Substitutions in a minibinder against a Streptomyces SDR family oxidoreductase

The target is an SDR family oxidoreductase from Streptomyces.

Target sequence: MSGSRSLEGQVVVVTGAARGVGELLARKLSARGAKLALVGLEPDELKKVSERLHGDSDHWHADVTDHEAMERVAQEVKERFGKVDIVVANAGVATGGPFVDSDPVAWRRVIEVNLIGGAVTGRAFLPVLMESRGYFLQIASLAAITPAPMMTAYCASKSGVEAFAHSLRAEVGYRGVKVGVGYLSWTDTDMVRGADEDDVMRELRQRLPWPSNRTYPLGPAVDRIVAGIERRSAHVYAQWWLRGMQSVRGYLPSLIGAVGQREMKRFGPRLEGVGKGLVGAGGAADQEERAARRVSDTQRK

Starting binder sequence: GTLEGMLRAFMRFMESSDFDEEEAKEQLDFFYRFIKNLADQLGMEEEFEKVAPEFEEFKENYLKELEENQ

Predicted structure:
């Protein structure tokens, strides 16, 4: 009749839901009968996403690194929908450029959002997921499988949050909660397009071995994530080849490192001054919120 | 060497997985392209040529066994 309703009545929380993977994921999950709780730093964009969903939905303005705010969100979502069945920890930010030239504040913020924010989200929602015997999906990255030069914060954060999710899965399975890790590569989003605006970063990526030197369409990637959510999978691969990469991940630091060293030498002086704050529209929103907090703190003195 | 180690890890992955014929062909094609591209970029053409026959034999046997079990 009207397509699959495989998630009918399920309550799904999506962090980082204002754009990109999170936005499209919310839309496709809603089409499958889910009720959506959208969480992020862009309340106007979240409202627009919510209004475009045909099913039941609502939105919350919260920083995933704020423990008290996320606990409050978990309580309010439970009150609004009566339960929480699925949580997708998708919020993330990135930086690029030589580590030595990086802004240490932006560098640290990537760790805070991607790793600490994943753990804060898990802690806030795990009690309600235990009640529903639900599913927690942590979005990681190809960066957890194989590192790349110029991406130290992102690689560290995604490797760390992958390890967190694996440990959590082993810990909470006896309570009926399933935990998964989602892997995405270079997917056509504002984050990737923002990173590619720098000529040096774009050229470096293009010289990575296939398949890492391509950008992949958002739609098919999210379709695979939805399928993984429907199955409550322990591993979700947004591109089919990531599963194969996983099989040989133990060799990749040495081999990809060798490629990276050659490319760093080739670019040499062009690497100076390649250092960015948080990339993409999501990174811009994060920077604006932090700037607003500093003004508020200064005015209190 | 290192490419041989990757081939063995990949073969174990294929043997421990429950692929249909289309999925198996996709993974086999991925591995060939990936390791060939990597070898070319690192100047490891001689090592690749040593492992390529073993990969082809594995691929042929794997797909034959998969077809016979349908």
């Amino acid at each position: 009749m009207s397509g699959s309703r495989s998630l009918e009545g399920q309550v799904v929380v999506v962090t980082g839901a204002a754009r990109g993977v999170g936005e499209l994921l919310a839309r496709k999950l809603s089409a499958r009968g889910a009720k959506l709780a959208l969480v992020g730093l862009e309340p106007d964009e979240l409202k627009k996403v919510s209004e475009r969903l045909h099913g039941d939905s609502d939105h919350w303005h919260a920083d995933v690194t704020d423990h008290e705010a996320m606990e409050r969100v978990a309580q309010e979502v439970k009150e609004r929908f009566g339960k929480v069945d699925i949580v997708v920890a998708n919020a993330g930010v990135a930086t690029g450029g030589p580590f030595v030239d990086s802004d240490p504040v932006a560098w640290r913020r990537v760790i805070e959002v991607n790793l600490i924010g994943g753990a804060v989200t898990g802690r806030a929602f795990l009690p309600v997921l235990m009640e529903s015997r639900g599913y927690f999906l942590q979005i990681a990255s190809l960066a957890a499988i194989t590192p790349a030069p110029m991406m130290t914060a992102y690689c560290a954060s995604k490797s760390g949050v992958e390890a967190f999710a694996h440990s959590l899965r082993a810990e909470v399975g006896y309570r009926g909660v399933k935990v998964g890790v989602g892997y995405l590569s270079w997917t056509d989003t504002d984050m990737v397009r923002g990173a590619d605006e720098d000529d040096v970063m774009r050229e470096l990526r293009q010289r990575l071995p296939w398949p890492s030197n391509r950008t992949y369409p958002l739609g098919p990637a999210v379709d695979r994530i939805v399928a993984g959510i429907e199955r409550r999978s322990a591993h979700v691969y947004a591109q089919w080849w990531l599963r194969g990469m996983q099989s040989v991940r133990g060799y990749l630091p040495s081999l990809i490192g060798a490629v990276g060293q050659r490319e760093m030498k080739r670019f040499g002086p062009r690497l100076e001054g390649v250092g960015k704050g948080l990339v993409g529209a999501g990174g811009a929103a994060d920077q604006e919120e932090r700037a607003a907090r500093r003004v508020s703190d200064t005015q209190r003195k | 060497g290192t490419l041989e180690g990757m081939l063995r890890a990949f073969m174990r992955f294929m043997e421990s997985s429950d692929f249909d014929e289309e999925e198996a062909k996709e993974q086999l094609d991925f591995f060939y392209r990936f390791i060939k591209n990597l070898a070319d970029q690192l100047g490891m053409e001689e090592e690749f040529e040593k492992v390529a026959p073993e990969f082809e034999e594995f691929k042929e046997n794997y797909l034959k066994e998969l077809e016979e079990n349908q």

All structures and outcomes here are computed predictions, and none has been checked by experiment.

1. Changing threonine 2 to proline and phenylalanine 19 to leucine brings a predicted gain in binding. Pro2 rests against target Leu255 as threonine did, while Leu19, in the binder's loop, only grazes target Arg243, where the ring made fuller contact. Proline may suit the start of helix 1, but the contacts do not explain the gain. Both substitutions carry forward.

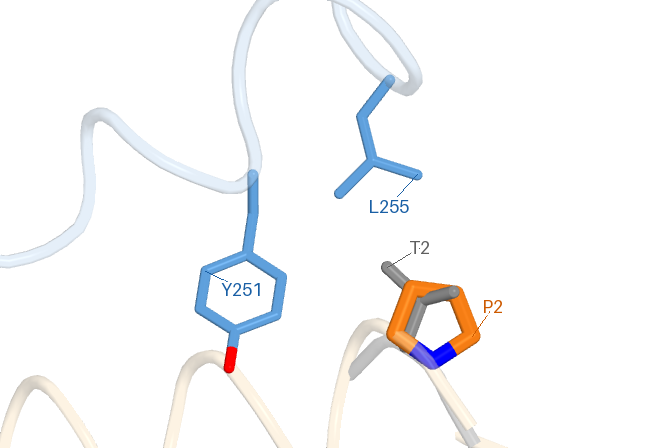
Threonine 2 to proline near target Tyr251 and Leu255, with the old side chain gray, the new one orange and target residues blue. In every panel, a dashed line is a polar contact in that particular model; the description keeps to bonds found in a majority of the models.

2. Changing glutamate 26 to isoleucine and phenylalanine 34 to tyrosine seems to hurt predicted binding. Both helix 2 positions keep their target partners: Trp240 for Ile26, and Pro211, Met245 and Leu252 for Tyr34. Binder Leu38 and Gln41, however, lose target Leu255 and Val259 respectively. The added hydroxyl may sit poorly among nonpolar residues, though Ile26 could also be responsible. Neither is kept.

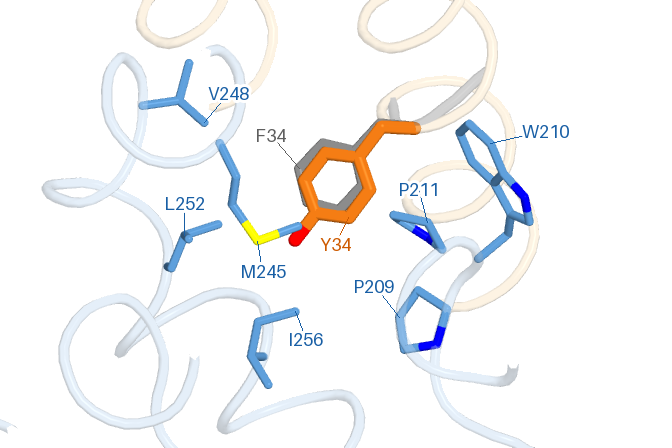
Phenylalanine 34 to tyrosine, with target Pro211, Met245 and Leu252.

3. With phenylalanine 10 to leucine and phenylalanine 34 to proline, the design is expected to come out far behind the best design so far. Binder Phe10 only brushed target Ser247 and Val248, whereas Phe34 lay against a hydrophobic patch. The new complex cannot be modelled reliably, plausibly because proline disrupts the backbone hydrogen bonding of helix 2. Both are dropped.

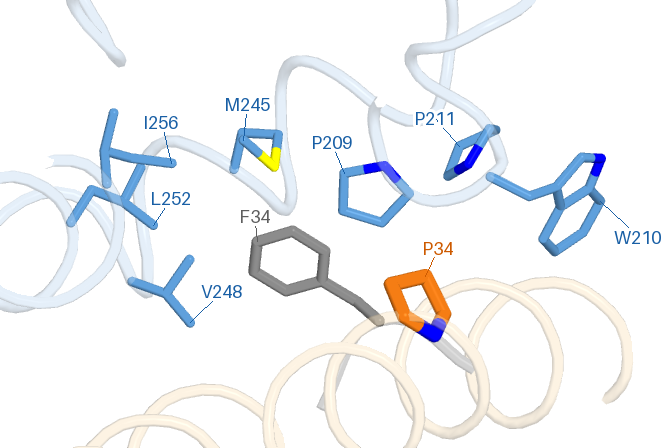
Phenylalanine 34 to proline, with target Pro211, Met245 and Leu252.

4. Phenylalanine 30 to glycine, methionine 44 to phenylalanine: the predicted effect on binding is very unfavorable. Binder Phe30 nestled among target Trp210, Pro211, Trp240, Trp241, Gly244 and Met245, but glycine scarcely reaches Trp210. Emptying this site and loosening helix 2 probably outweigh the closer contact that binder loop residue Phe44 makes with target Leu255. Neither carries forward.

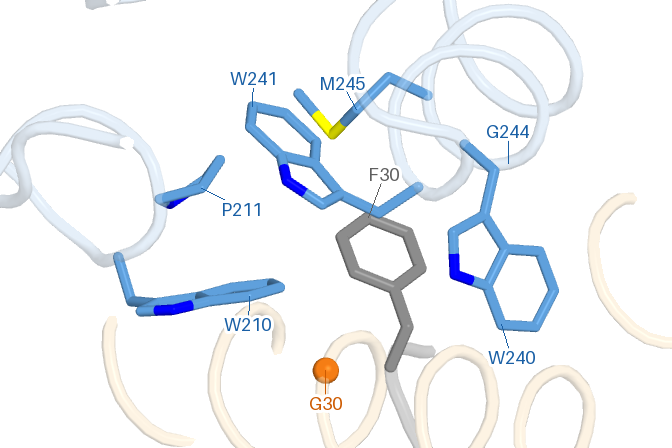
Phenylalanine 30 to glycine, with target Trp210, Trp240 and Trp241.

5. Given phenylalanine 34 to isoleucine and leucine 38 to tyrosine, the binder is predicted to bind worse. Ile34 keeps target Met245 but trades Pro211 and Leu252 for Trp210. Tyr38 adds target Pro209 and Val259 to Leu255, while binder Phe30 loses target Pro211. The wider reach at position 38 apparently cannot replace the ring at 34, and the pair is discarded.

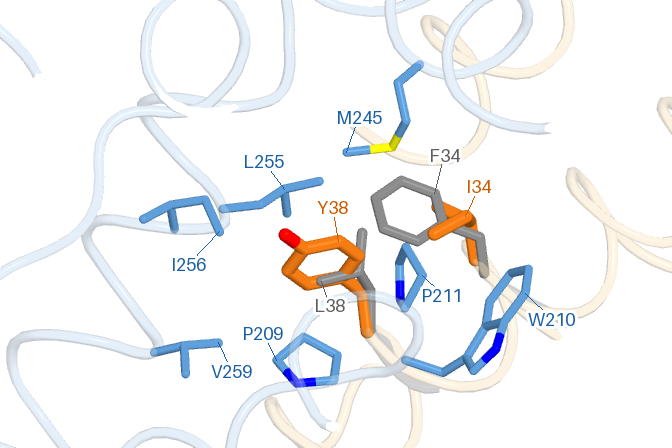
Phenylalanine 34 to isoleucine and leucine 38 to tyrosine, with target Pro209, Trp210, Met245 and Leu255.

6. For phenylalanine 30 to tryptophan with phenylalanine 34 to glycine, the computed effect on binding is strongly unfavorable. Trp30 retains the old ring's partners, but Gly34 makes no lasting contact with the target. The vacated patch at target Pro211, Met245 and Leu252, together with a more flexible helix, is the likelier cause. The design is set aside.

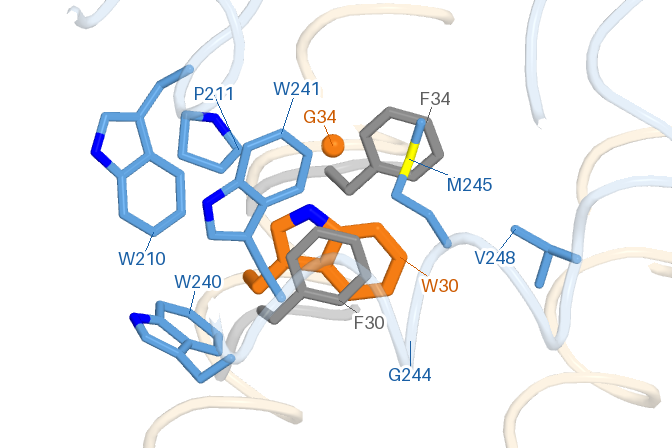
Phenylalanine 30 to tryptophan and phenylalanine 34 to glycine, with target Trp210, Pro211, Trp240 and Met245.

7. Changing leucine 38 to isoleucine and leucine 42 to glutamate brings a predicted loss in binding. Ile38 keeps target Leu255 and adds Pro209. Glu42, late in helix 2, keeps target Val259 and forms a salt bridge with Arg262, but gives up Leu255, Ala258 and the backbone hydrogen bond to Arg262. The charge pair may be poor compensation for that hydrophobic cover. Both leucines stay.

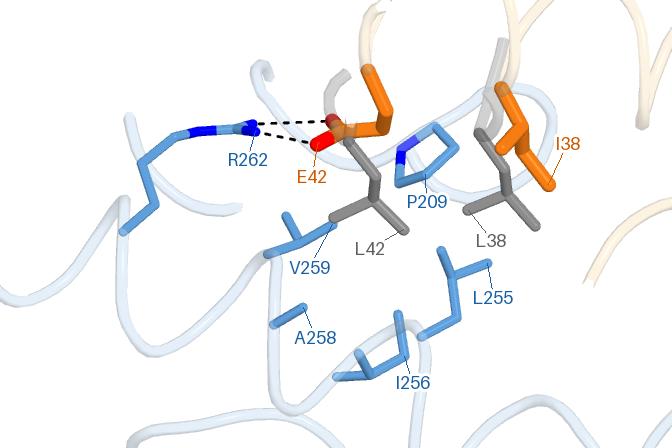
Leucine 42 to glutamate and leucine 38 to isoleucine, with target Pro209, Leu255, Val259 and Arg262.

8. Changing phenylalanine 30 to tryptophan and asparagine 37 to serine seems neutral for predicted binding. Trp30 meets the same target residues as phenylalanine. Ser37 preserves the hydrogen bond to the backbone of target Trp210 and adds contact with Pro209, while binder Phe34 loses target Pro211. The larger ring appears tolerated, but the best design so far is unchanged.

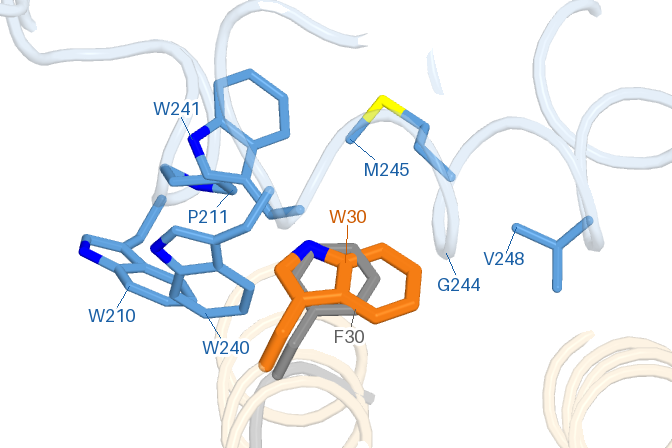
Phenylalanine 30 to tryptophan, with target Trp210, Trp240 and Trp241.

9. With asparagine 37 to phenylalanine and leucine 42 to isoleucine, the design is expected to fall behind the best design so far. Phe37 leans on target Pro209 and Val259 but cannot hydrogen-bond to the Trp210 backbone. Ile42 keeps leucine's nonpolar partners yet loses its backbone hydrogen bond to target Arg262. These missing polar links may explain the decline. Neither substitution is kept.

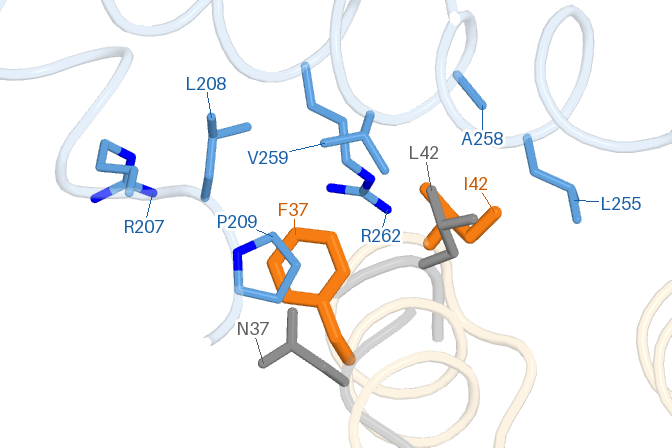
Leucine 42 to isoleucine and asparagine 37 to phenylalanine, with target Pro209, Val259 and Arg262.

10. Proline 2 to leucine, glutamine 41 to methionine: the predicted effect on binding is unfavorable. Leu2 touches target Tyr251 instead of Leu255, which binder Leu42 also loses. Met41 keeps target Pro209 but lacks the Val259 contact and the backbone hydrogen bond to Arg262. Uncovering target Leu255 may contribute, though the substitutions cannot be judged separately. Both are dropped.

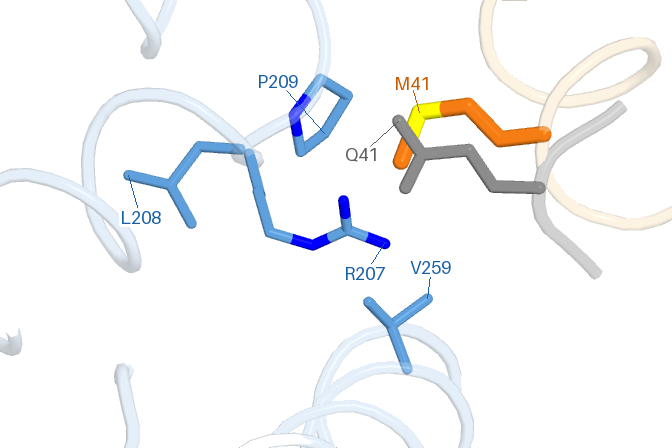
Glutamine 41 to methionine, with target Pro209 and Val259.

11. Given leucine 19 to phenylalanine and methionine 44 to serine, the binder is predicted to bind less well. Phe19 restores the starting contact with target Arg243, and Ser44 loses methionine's faint touch on target Leu255. These small changes in the binder's loops do not readily explain the result. Leu19 and Met44 stay.

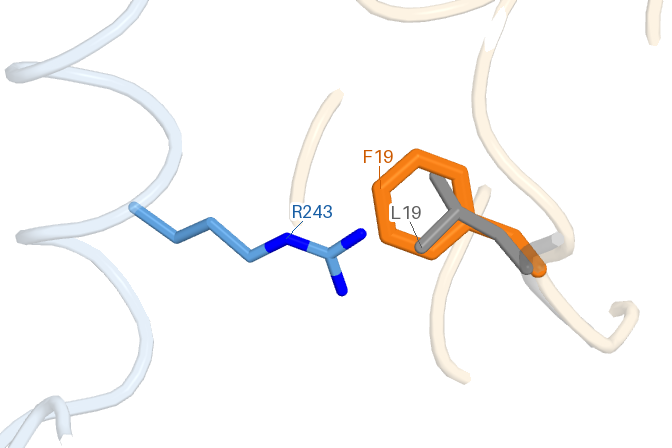
Leucine 19 to phenylalanine, with target Arg243.

12. For phenylalanine 34 to isoleucine with leucine 42 to isoleucine, the computed effect on binding is strongly unfavorable. Ile34 holds only target Pro211, losing Met245 and Leu252. Ile42 still meets target Ala258, Val259 and Arg262, but loses Leu255 and the backbone hydrogen bond. Beta-branched side chains may fit these helical sites poorly, in line with designs 5 and 9. Neither carries forward.

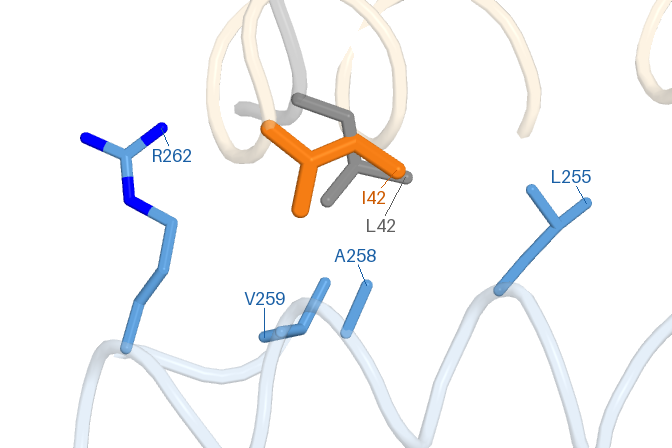
Leucine 42 to isoleucine, with target Leu255, Ala258, Val259 and Arg262.

13. With glutamine 27 to phenylalanine and glutamine 41 to methionine, the design is expected to come out ahead of the best design so far. In helix 2, Phe27 exchanges hydrogen bonds to the backbone of target Trp240 and Gly244 for packing against those residues and Arg243. Met41 touches target Pro209 and Val259, as glutamine did. Burying more nonpolar surface plausibly helps. Met41 also appeared in the weaker design 10, which hints at Phe27 without isolating it. Both carry forward.

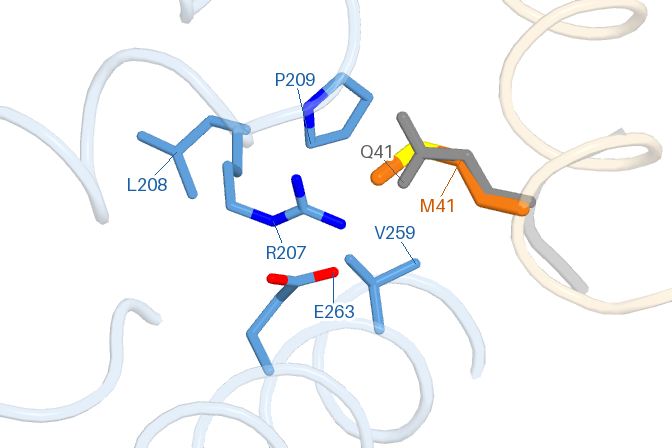
Glutamine 41 to methionine, with target Pro209, Val259 and Glu263.

14. Methionine 6 to serine, arginine 33 to phenylalanine: the predicted effect on binding is very unfavorable. Met6, in helix 1, spanned target Val248, Tyr251 and Leu255, which serine hardly reaches. Phe33 keeps target Trp210 and removes a like charge near target Arg214, but binder Asn37 loses its hydrogen bond to the target backbone. The lost packing and hydrogen bond probably outweigh any electrostatic relief. Both are discarded.

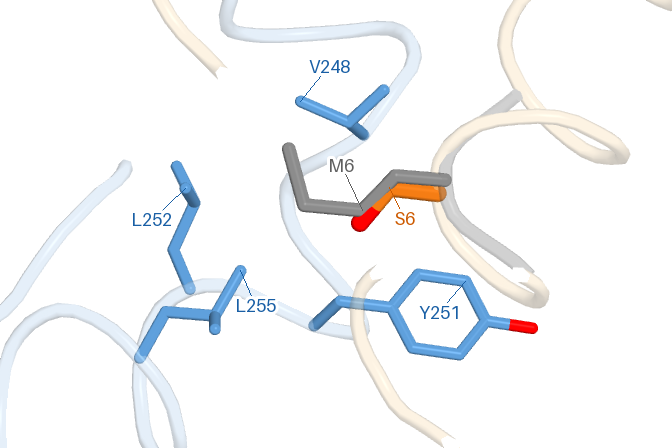
Methionine 6 to serine, with target Val248, Tyr251 and Leu255.

15. Given glutamate 26 to lysine and phenylalanine 30 to tryptophan, the binder is predicted to bind better. Lys26 lies against target Trp240 as glutamate did, and Trp30 keeps phenylalanine's partners, so the contacts alone do not explain the gain. Lysine could make a cation–π interaction with target Trp240, and the larger ring could fill its site more completely. Design 8 also had Trp30 and was neutral, so the credit remains uncertain. Both are kept.

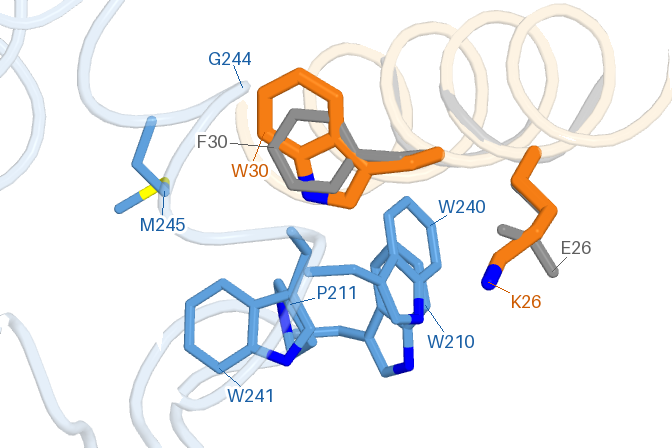
Phenylalanine 30 to tryptophan and glutamate 26 to lysine, with target Trp210, Trp240 and Trp241.

Design 15 is the best overall, carrying Pro2, Leu19, Lys26, Phe27, Trp30 and Met41. It is predicted to bind far better than the starting binder, and its interface is modelled with confidence.

Final binder sequence: GPLEGMLRAFMRFMESSDLDEEEAKKFLDWFYRFIKNLADMLGMEEEFEKVAPEFEEFKENYLKELEENQ

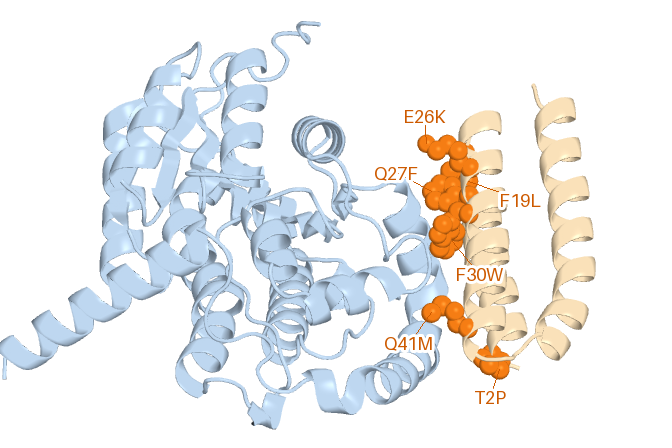
The whole final complex, with the target pale blue, the binder pale orange and side chains that differ from the start as orange spheres.

Against this target, the predictions favor a broad hydrophobic face with aromatic residues at the center of helix 2. Binder position 30 suits tryptophan or phenylalanine among target Trp210, Trp240 and Trp241. Position 34 suits phenylalanine against target Met245 and Leu252, and every design replacing it fares worse. On the flanks, binder Met6 covers target Val248, Tyr251 and Leu255, and binder Leu42 covers target Leu255, Ala258 and Val259. A small hydrogen-bonding side chain at binder position 37 suits the backbone of target Trp210.

The predicted gains come in pairs of binder residues: Pro2 with Leu19, Phe27 with Met41, and Lys26 with Trp30. Because no substitution is tried alone, individual roles remain inferences. The predictions argue against glycine or proline at the aromatic anchors, isoleucine at 34 or 42, a small polar residue at 6, and trading the nonpolar contacts of position 42 for a salt bridge.